Nanobody mutations at a helical site on prefoldin subunit 5

The target was prefoldin subunit 5 from Neoptera, part of a chaperone that passes unfolded proteins to a chaperonin. The site lay mainly along two helical stretches, far apart in sequence, with a mix of hydrophobic and polar side chains.

Target sequence, possibly a single domain: MATISSAPTPGAQQIDVMKLNLSQLARLKRQLDEELNVFQDSLQTLKMVQRKFVESGESVEKIKPETKGKNILVPLTGSMYVPGTIQNTESVIIDIGTGYYVQKDIDGAKDYFTRKTKFVTEQMEKIQSMAMEKSKIRDGICQVIEVKMQAQGNAQKASTS

Starting nanobody (VHH): DVQLQASGGGSVQAGGSLRLSCVASQNIDEFVEMGWYRQVPGSQRERVALIVSGYIYYAGSVEGRFTISRDNAKNSIYLQMNNLKPEDSAVYYCRALGFNSYWGQGTQVTVSS

Computed backbone of the complex, before any changes:
């Protein structure tokens, strides 16, 4: 017998899925599929953030005293660059989001991006864990659907009494 | 049991502004994501603006015009919508994502040319 385990907050809505008809089970399966897609979208958003922090940390690690004055290509768009030079190798200005910027020396910037990468990775792992748990519930519902479809077929063949 | 109460919709002329509010019945720090979706009749709900683990996402069509914010003390998120266009007309839904996904009832936004 399969039981849907709900979060404890909404009053422990334990539903005996074996009591649901096939129409109710199909609707529940579609709802779980939609929720799993939402988890995937959230993970993609965080993956883009994670990549940004990793790449920023790598770029900061390349800044050395001998980098001063070197020619670089400054992106204006995803497909257009202008030439420029690096004039300050002792500090960077970091866009920390929400319209705020902070100045940090090179070591502080490396630490900042390392900490941000670790934090976003931990958030992704949390979402992945919830998605795995919900996927197991969805799989359980699929198994109940198969059992009920087989039982209905067998009952029709056996209904000679 | 999580309840989301959305408000602030209405009718405005193009170029106008509206501010949507969504109040949660529980501490919003417990959600990995909160934000706003919108839906035009006959279409699926689309993402508008989200706060995912503290990181903000905007749909390209609203970036620079819309601003999402949160106030943890009031268990609320907000969507400031500036420079509204007729194509922004839709029902706007607040959503919270934890282990379960919760939706508000929606609030109508209508932008006339």

All structures and binding outcomes here were computed, and none was measured. Numbering runs sequentially along each chain, not by an antibody scheme. Residues belong to the nanobody unless marked as the target's. Each candidate was made from the best design so far, called the baseline, and compared with it.

1. The first candidate was E30->D + V32->I + Y55->F. In CDR1, E30 had no lasting contact and V32 lay against target K126, I127 and M130, while Y55 in CDR2 met target V49, F53, F119 and V120. The set was predicted to stabilize the complex and became the baseline. The nanobody shifted: F55 added target L46, I32 lost target K126, and D30 stayed free. Elsewhere, S101 gained a backbone hydrogen bond to target E35, and V52 left target T45. Dropping the tyrosine hydroxyl plausibly suited such a nonpolar patch, though no mutation was tested alone.

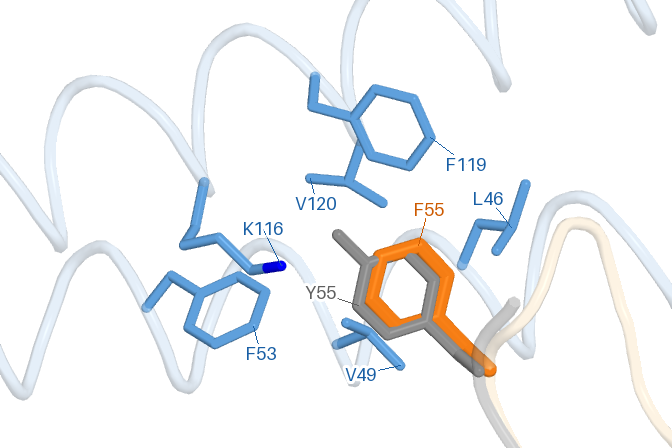
Y55->F, with the old side chain gray, the new one orange, and target L46, V49, F53, K116, F119 and V120 blue. Here and below, any dashes link polar atoms that lie close in one sampled model; only those that persist from model to model count as bonds in the text.

2. S101->L changed a CDR3 serine that rested on target E35 and made a backbone hydrogen bond to it. This was predicted to stabilize the complex and was carried forward. Leucine kept both interactions and also reached target E34 and V38. Its branched side chain probably covered nonpolar surface that serine was too short to reach.

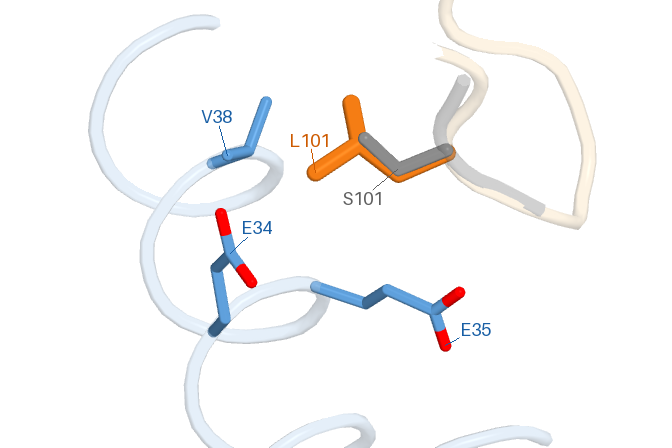
S101->L beside target E34, E35 and V38.

3. In F55->W + L97->I + L101->K, the old F55 had filled the target patch of L46, V49, F53, F119 and V120, L97 had touched target V38 and F39, and L101 had covered target E34, E35 and V38. The prediction was a strongly destabilized complex, so the baseline stayed. The nanobody could not be placed reliably. Tryptophan's bulk or isoleucine's different branching may have spoiled the fit, and any attraction between lysine and the target glutamates seemingly did not compensate.

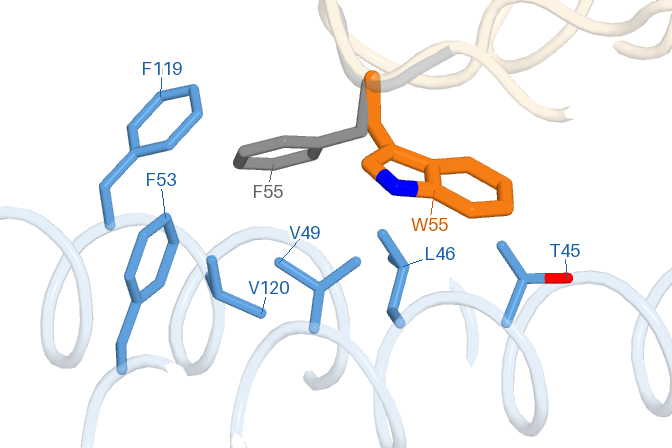
F55->W laid onto the baseline pose, near target L46, V49, F53 and F119.

4. Next came F55->S + L97->F + N100->D. F55 had sat in the patch around target F53, L97 had met target V38 and F39, and N100 had hydrogen-bonded to target K134. Together they were predicted to destabilize the complex severely and were dropped. No trustworthy pose emerged. Serine would leave the hydrophobic patch largely uncovered, a plausible cost that could not be separated from the other two mutations.

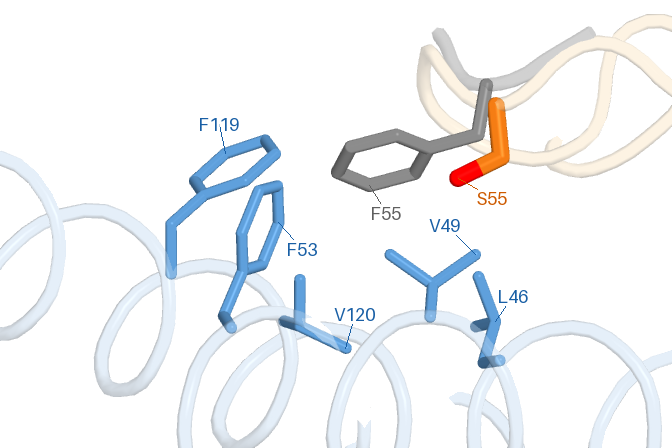
F55->S overlaid on the baseline pose, with target L46, V49, F53, F119 and V120.

5. I32->V + G98->K + F99->W altered CDR1 and CDR3. In the baseline, I32 touched target F39, I127 and M130, and G98 grazed target F39 and M130. F99 lay along target M130, E133, K134 and I137, with a backbone hydrogen bond to that lysine. A large predicted destabilization ruled this candidate out. The nanobody moved, putting V32 on target T45 and W99 on target F53, while K98 found no steady partner and S53 lost its hydrogen bond to target Q123. The enlarged CDR3 may no longer have fitted its old site.

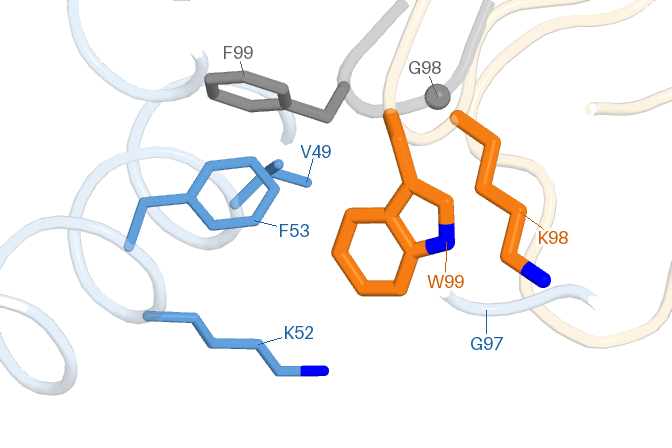
F99->W + G98->K with the old binder laid onto the new pose, near target V49, K52 and F53.

6. V52->L lengthened a CDR2 side chain that touched target L46. It was predicted to destabilize the complex greatly, and the baseline stood. With no dependable pose, there were no contacts to explain why such a modest change cost so much in this background.

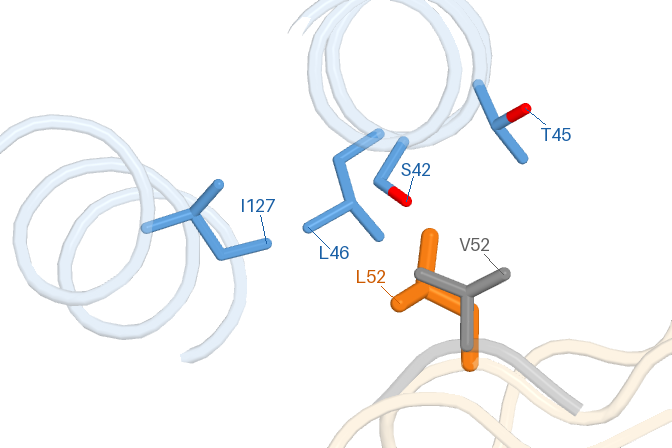
V52->L placed on the baseline pose, beside target S42, T45, L46 and I127.

7. E33->S shortened the CDR1 glutamate that hydrogen-bonded to target S42. Predicted stability was essentially unchanged, and E33 was retained. Serine only brushed target S42, while V52 regained contact with target T45. Either the hydrogen bond was worth little, as is common where water competes, or the new packing offset its loss.

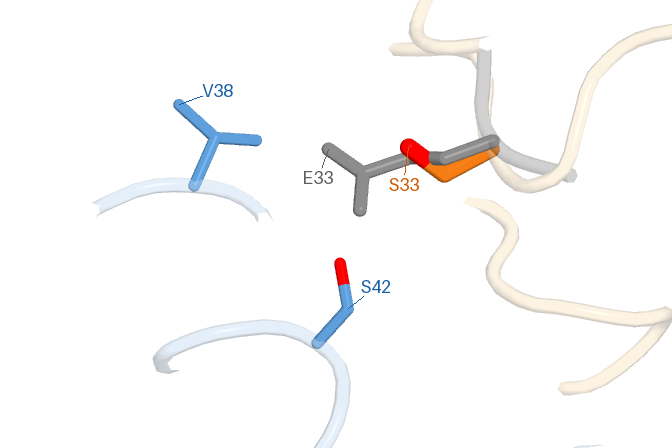
E33->S next to target V38 and S42.

8. F55->M + L97->Y + L101->S replaced the ring on the target's F53 patch, the leucine on target V38 and F39, and the leucine on target E34, E35 and V38. The complex was predicted to be sharply destabilized, and nothing was kept. The binding geometry was uncertain. Serine undid the favorable mutation of candidate 2, which probably contributed, and a flexible methionine or bulky tyrosine may have added to the cost.

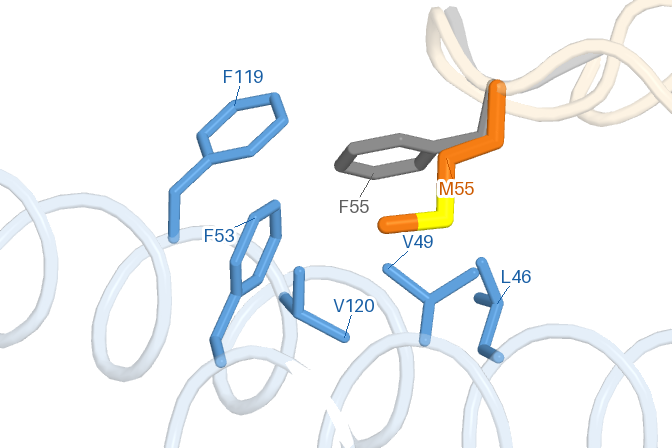
F55->M superimposed on the baseline pose, among target L46, V49, F53, F119 and V120.

9. E33->W + F55->W + L97->S changed the residues that had met target S42, the target's F53 patch, and target V38 and F39, respectively. This candidate was predicted to destabilize the complex heavily and was set aside. Its contacts could not be assigned with confidence. Two tryptophans might have crowded the helices, while serine would have given up leucine's hydrophobic packing.

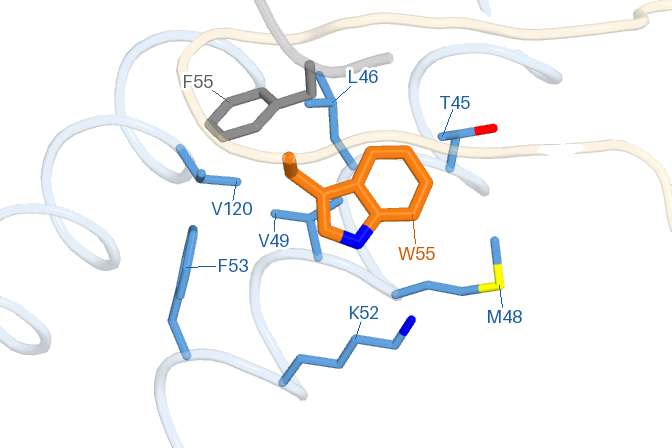
F55->W with target T45, L46, M48, V49, K52, F53 and V120.

10. V52->Q put a polar amide in place of the valine resting on target L46. Strong destabilization was predicted, leaving the baseline as it was. Glutamine only skimmed target S42, L46, Q123 and I127. Neighboring S53 gained target F119 but lost its packing and hydrogen bond with target Q123, and R95 came off target V38. The amide was probably a poor substitute because it found no hydrogen bond on the target to repay the lost packing.

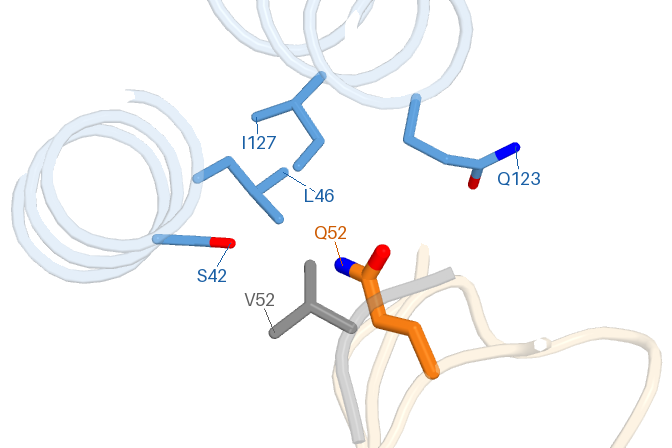
V52->Q with the old binder laid onto the new pose, near target S42, L46, Q123 and I127.

11. L101->H exchanged the leucine spanning target E34, E35 and V38. It was predicted to destabilize the complex by a wide margin and was not adopted. Histidine touched and hydrogen-bonded to target E35 but no longer covered target E34 or V38, and I32 lost target F39. Along with candidate 2, this suggested that nonpolar reach toward target V38 mattered more here than a polar side chain.

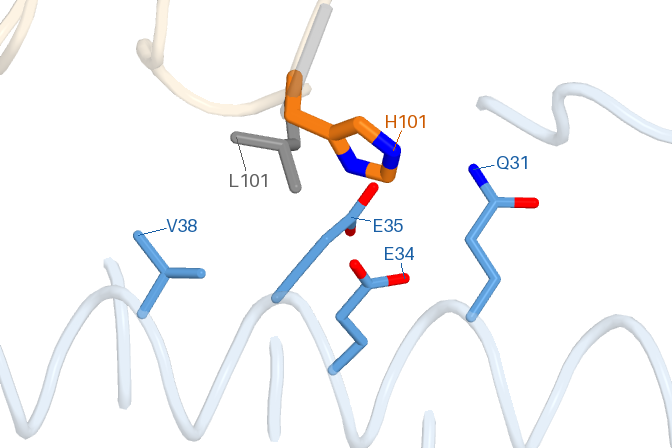
L101->H beside target Q31, E34, E35 and V38.

12. V52->L + S53->I + Y57->F fell entirely within CDR2. V52 had touched target L46, S53 had contacted and hydrogen-bonded to target Q123, and Y57 had no regular partner. The trio was predicted to stabilize the complex and became the baseline. L52 now lay against target S42, T45 and L46, I53 against target F119, Q123 and I127, and F57 against target T45 and V49. Framework W103 also gained a hydrogen bond to target E34. A broader hydrophobic face apparently outweighed the lost serine hydrogen bond. Since V52->L alone had been very unfavorable, the leucine seemed to depend on one or both accompanying mutations.

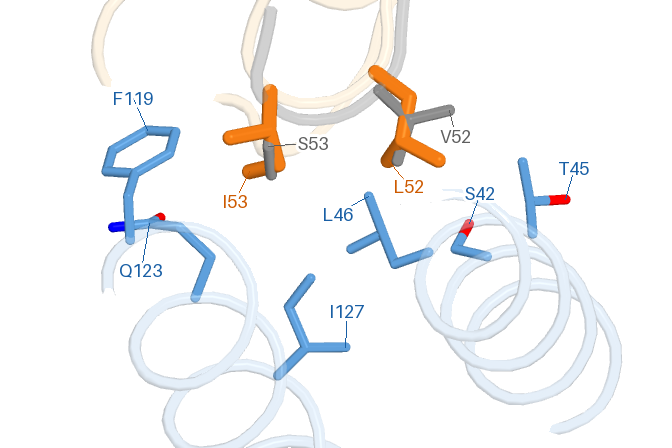
S53->I + V52->L with target S42, T45, L46, F119, Q123 and I127.

13. I53->V + F55->N + L97->G made three side chains smaller. I53 had met target F119, Q123 and I127, F55 the target's F53 patch, and L97 target V38 and F39. The prediction showed a severely destabilized complex, so the baseline held. No convincing pose was found. All three mutations removed nonpolar surface, a likely cause, and glycine may also have loosened CDR3.

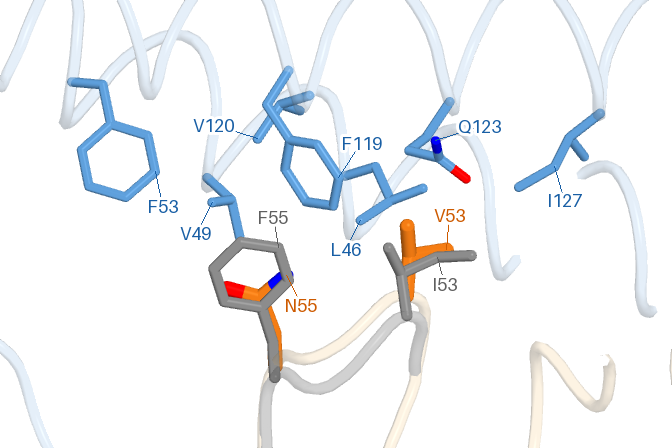
F55->N + I53->V laid onto the baseline pose, near target L46, F53, F119, Q123 and I127.

14. I32->F introduced a ring where isoleucine touched target F39, I127 and M130. It was predicted neither to stabilize nor to destabilize the complex appreciably, and I32 stayed. Phenylalanine met the same target residues, suggesting that there was room for a larger hydrophobic group but little more to gain from it.

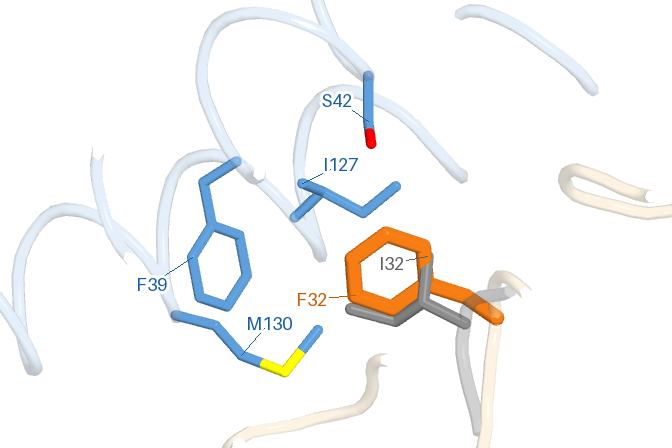
I32->F among target F39, S42, I127 and M130.

15. L52->Y replaced the leucine lying on target S42, T45 and L46. The mutation was predicted to destabilize the complex strongly and was discarded. Tyrosine kept target L46 and hydrogen-bonded to target S42, and G54 gained a backbone hydrogen bond to target K116. However, I32 lost target F39, I53 lost target Q123, and R95 lost target V38. Accommodating the ring probably disturbed packing in all three loops, at a cost the new bonds did not cover.

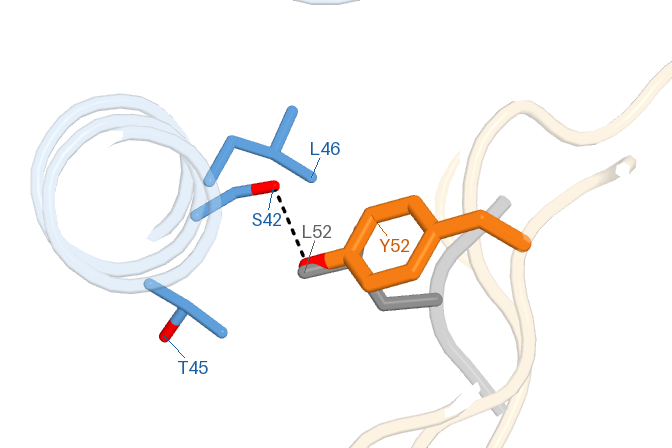
L52->Y next to target S42, T45 and L46.

16. F57->L + G98->Y + F99->W involved CDR2 and CDR3. F57 had covered target T45 and V49, G98 had lightly touched target F39 and M130, and F99 had met target S6, M130, E133, K134 and I137. Major destabilization was predicted, and the baseline remained. The nanobody's placement was unresolved. As in candidate 5, crowding at positions 98 and 99 was plausible, although neither was changed alone.

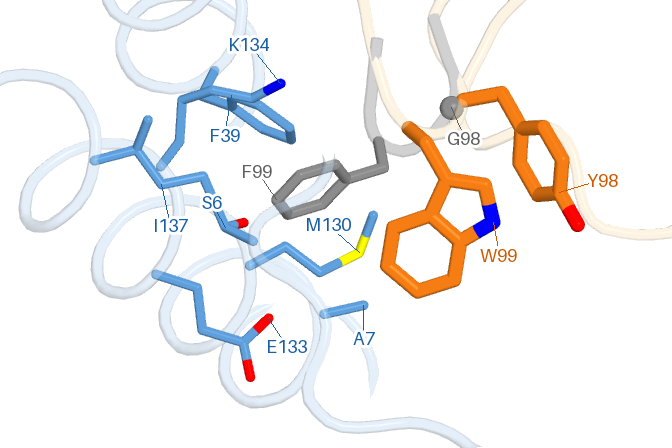
F99->W + G98->Y overlaid on the baseline pose, with target S6, F39, M130, E133, K134 and I137.

17. I32->V + L52->Y + F99->H changed one residue in each loop. I32 had touched target F39, I127 and M130, L52 target S42, T45 and L46, and F99 the surface around target M130 and I137. This set was predicted to destabilize the complex greatly and was not kept. It gave no reliable pose. L52->Y had been very costly by itself and may have been enough, so the effects of the other two remained unknown.

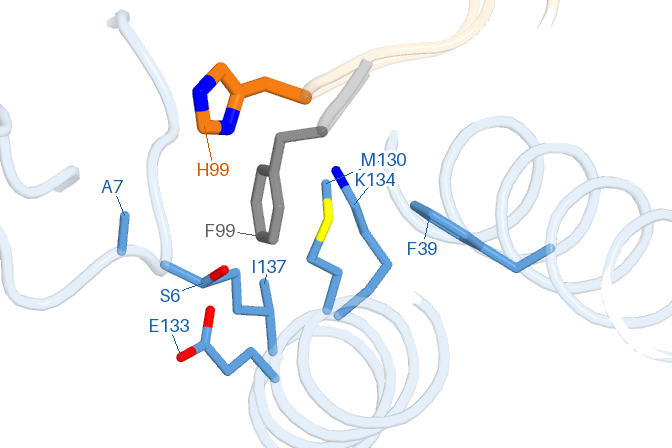
F99->H placed on the baseline pose, near target S6, F39, M130, E133, K134 and I137.

The best design overall was candidate 12, carrying E30->D + V32->I + V52->L + S53->I + Y55->F + Y57->F + S101->L. It was predicted to form a far more stable complex than the starting nanobody, with a confidently modelled interface.

Final sequence: DVQLQASGGGSVQAGGSLRLSCVASQNIDDFIEMGWYRQVPGSQRERVALILIGFIFYAGSVEGRFTISRDNAKNSIYLQMNNLKPEDSAVYYCRALGFNLYWGQGTQVTVSS

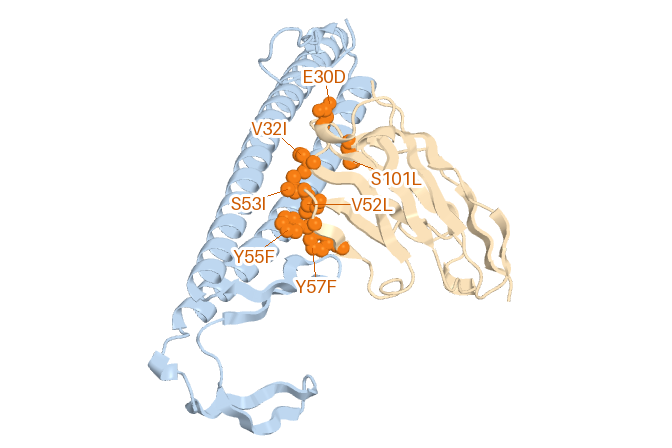
The whole final complex, with the target pale blue, the nanobody pale orange, and side chains that differ from the start as orange spheres.

For this target, the predictions favored a broad hydrophobic face made of closely fitting side chains. In CDR2, that meant F55 on the target's L46, V49, F53, F119 and V120 patch, flanked by L52, I53 and F57 as a set. In CDR3, it meant L97 and L101 around target V38, and F99 along target M130 to I137 with a small G98 beside it. Leucine at 101 had the most direct support, whereas positions 53, 55, 57 and 97 to 99 were only changed in combinations. Position 32 accepted either isoleucine or phenylalanine. E33, N100 and W103 supplied hydrogen bonds, though the one from E33 appeared dispensable.

The predictions disfavored glutamine or tyrosine at 52, leucine there without its CDR2 companions, and histidine at 101. They also went against combinations that replaced both F55 and L97 or enlarged both G98 and F99. New hydrogen bonds did not rescue candidates that gave up hydrophobic packing.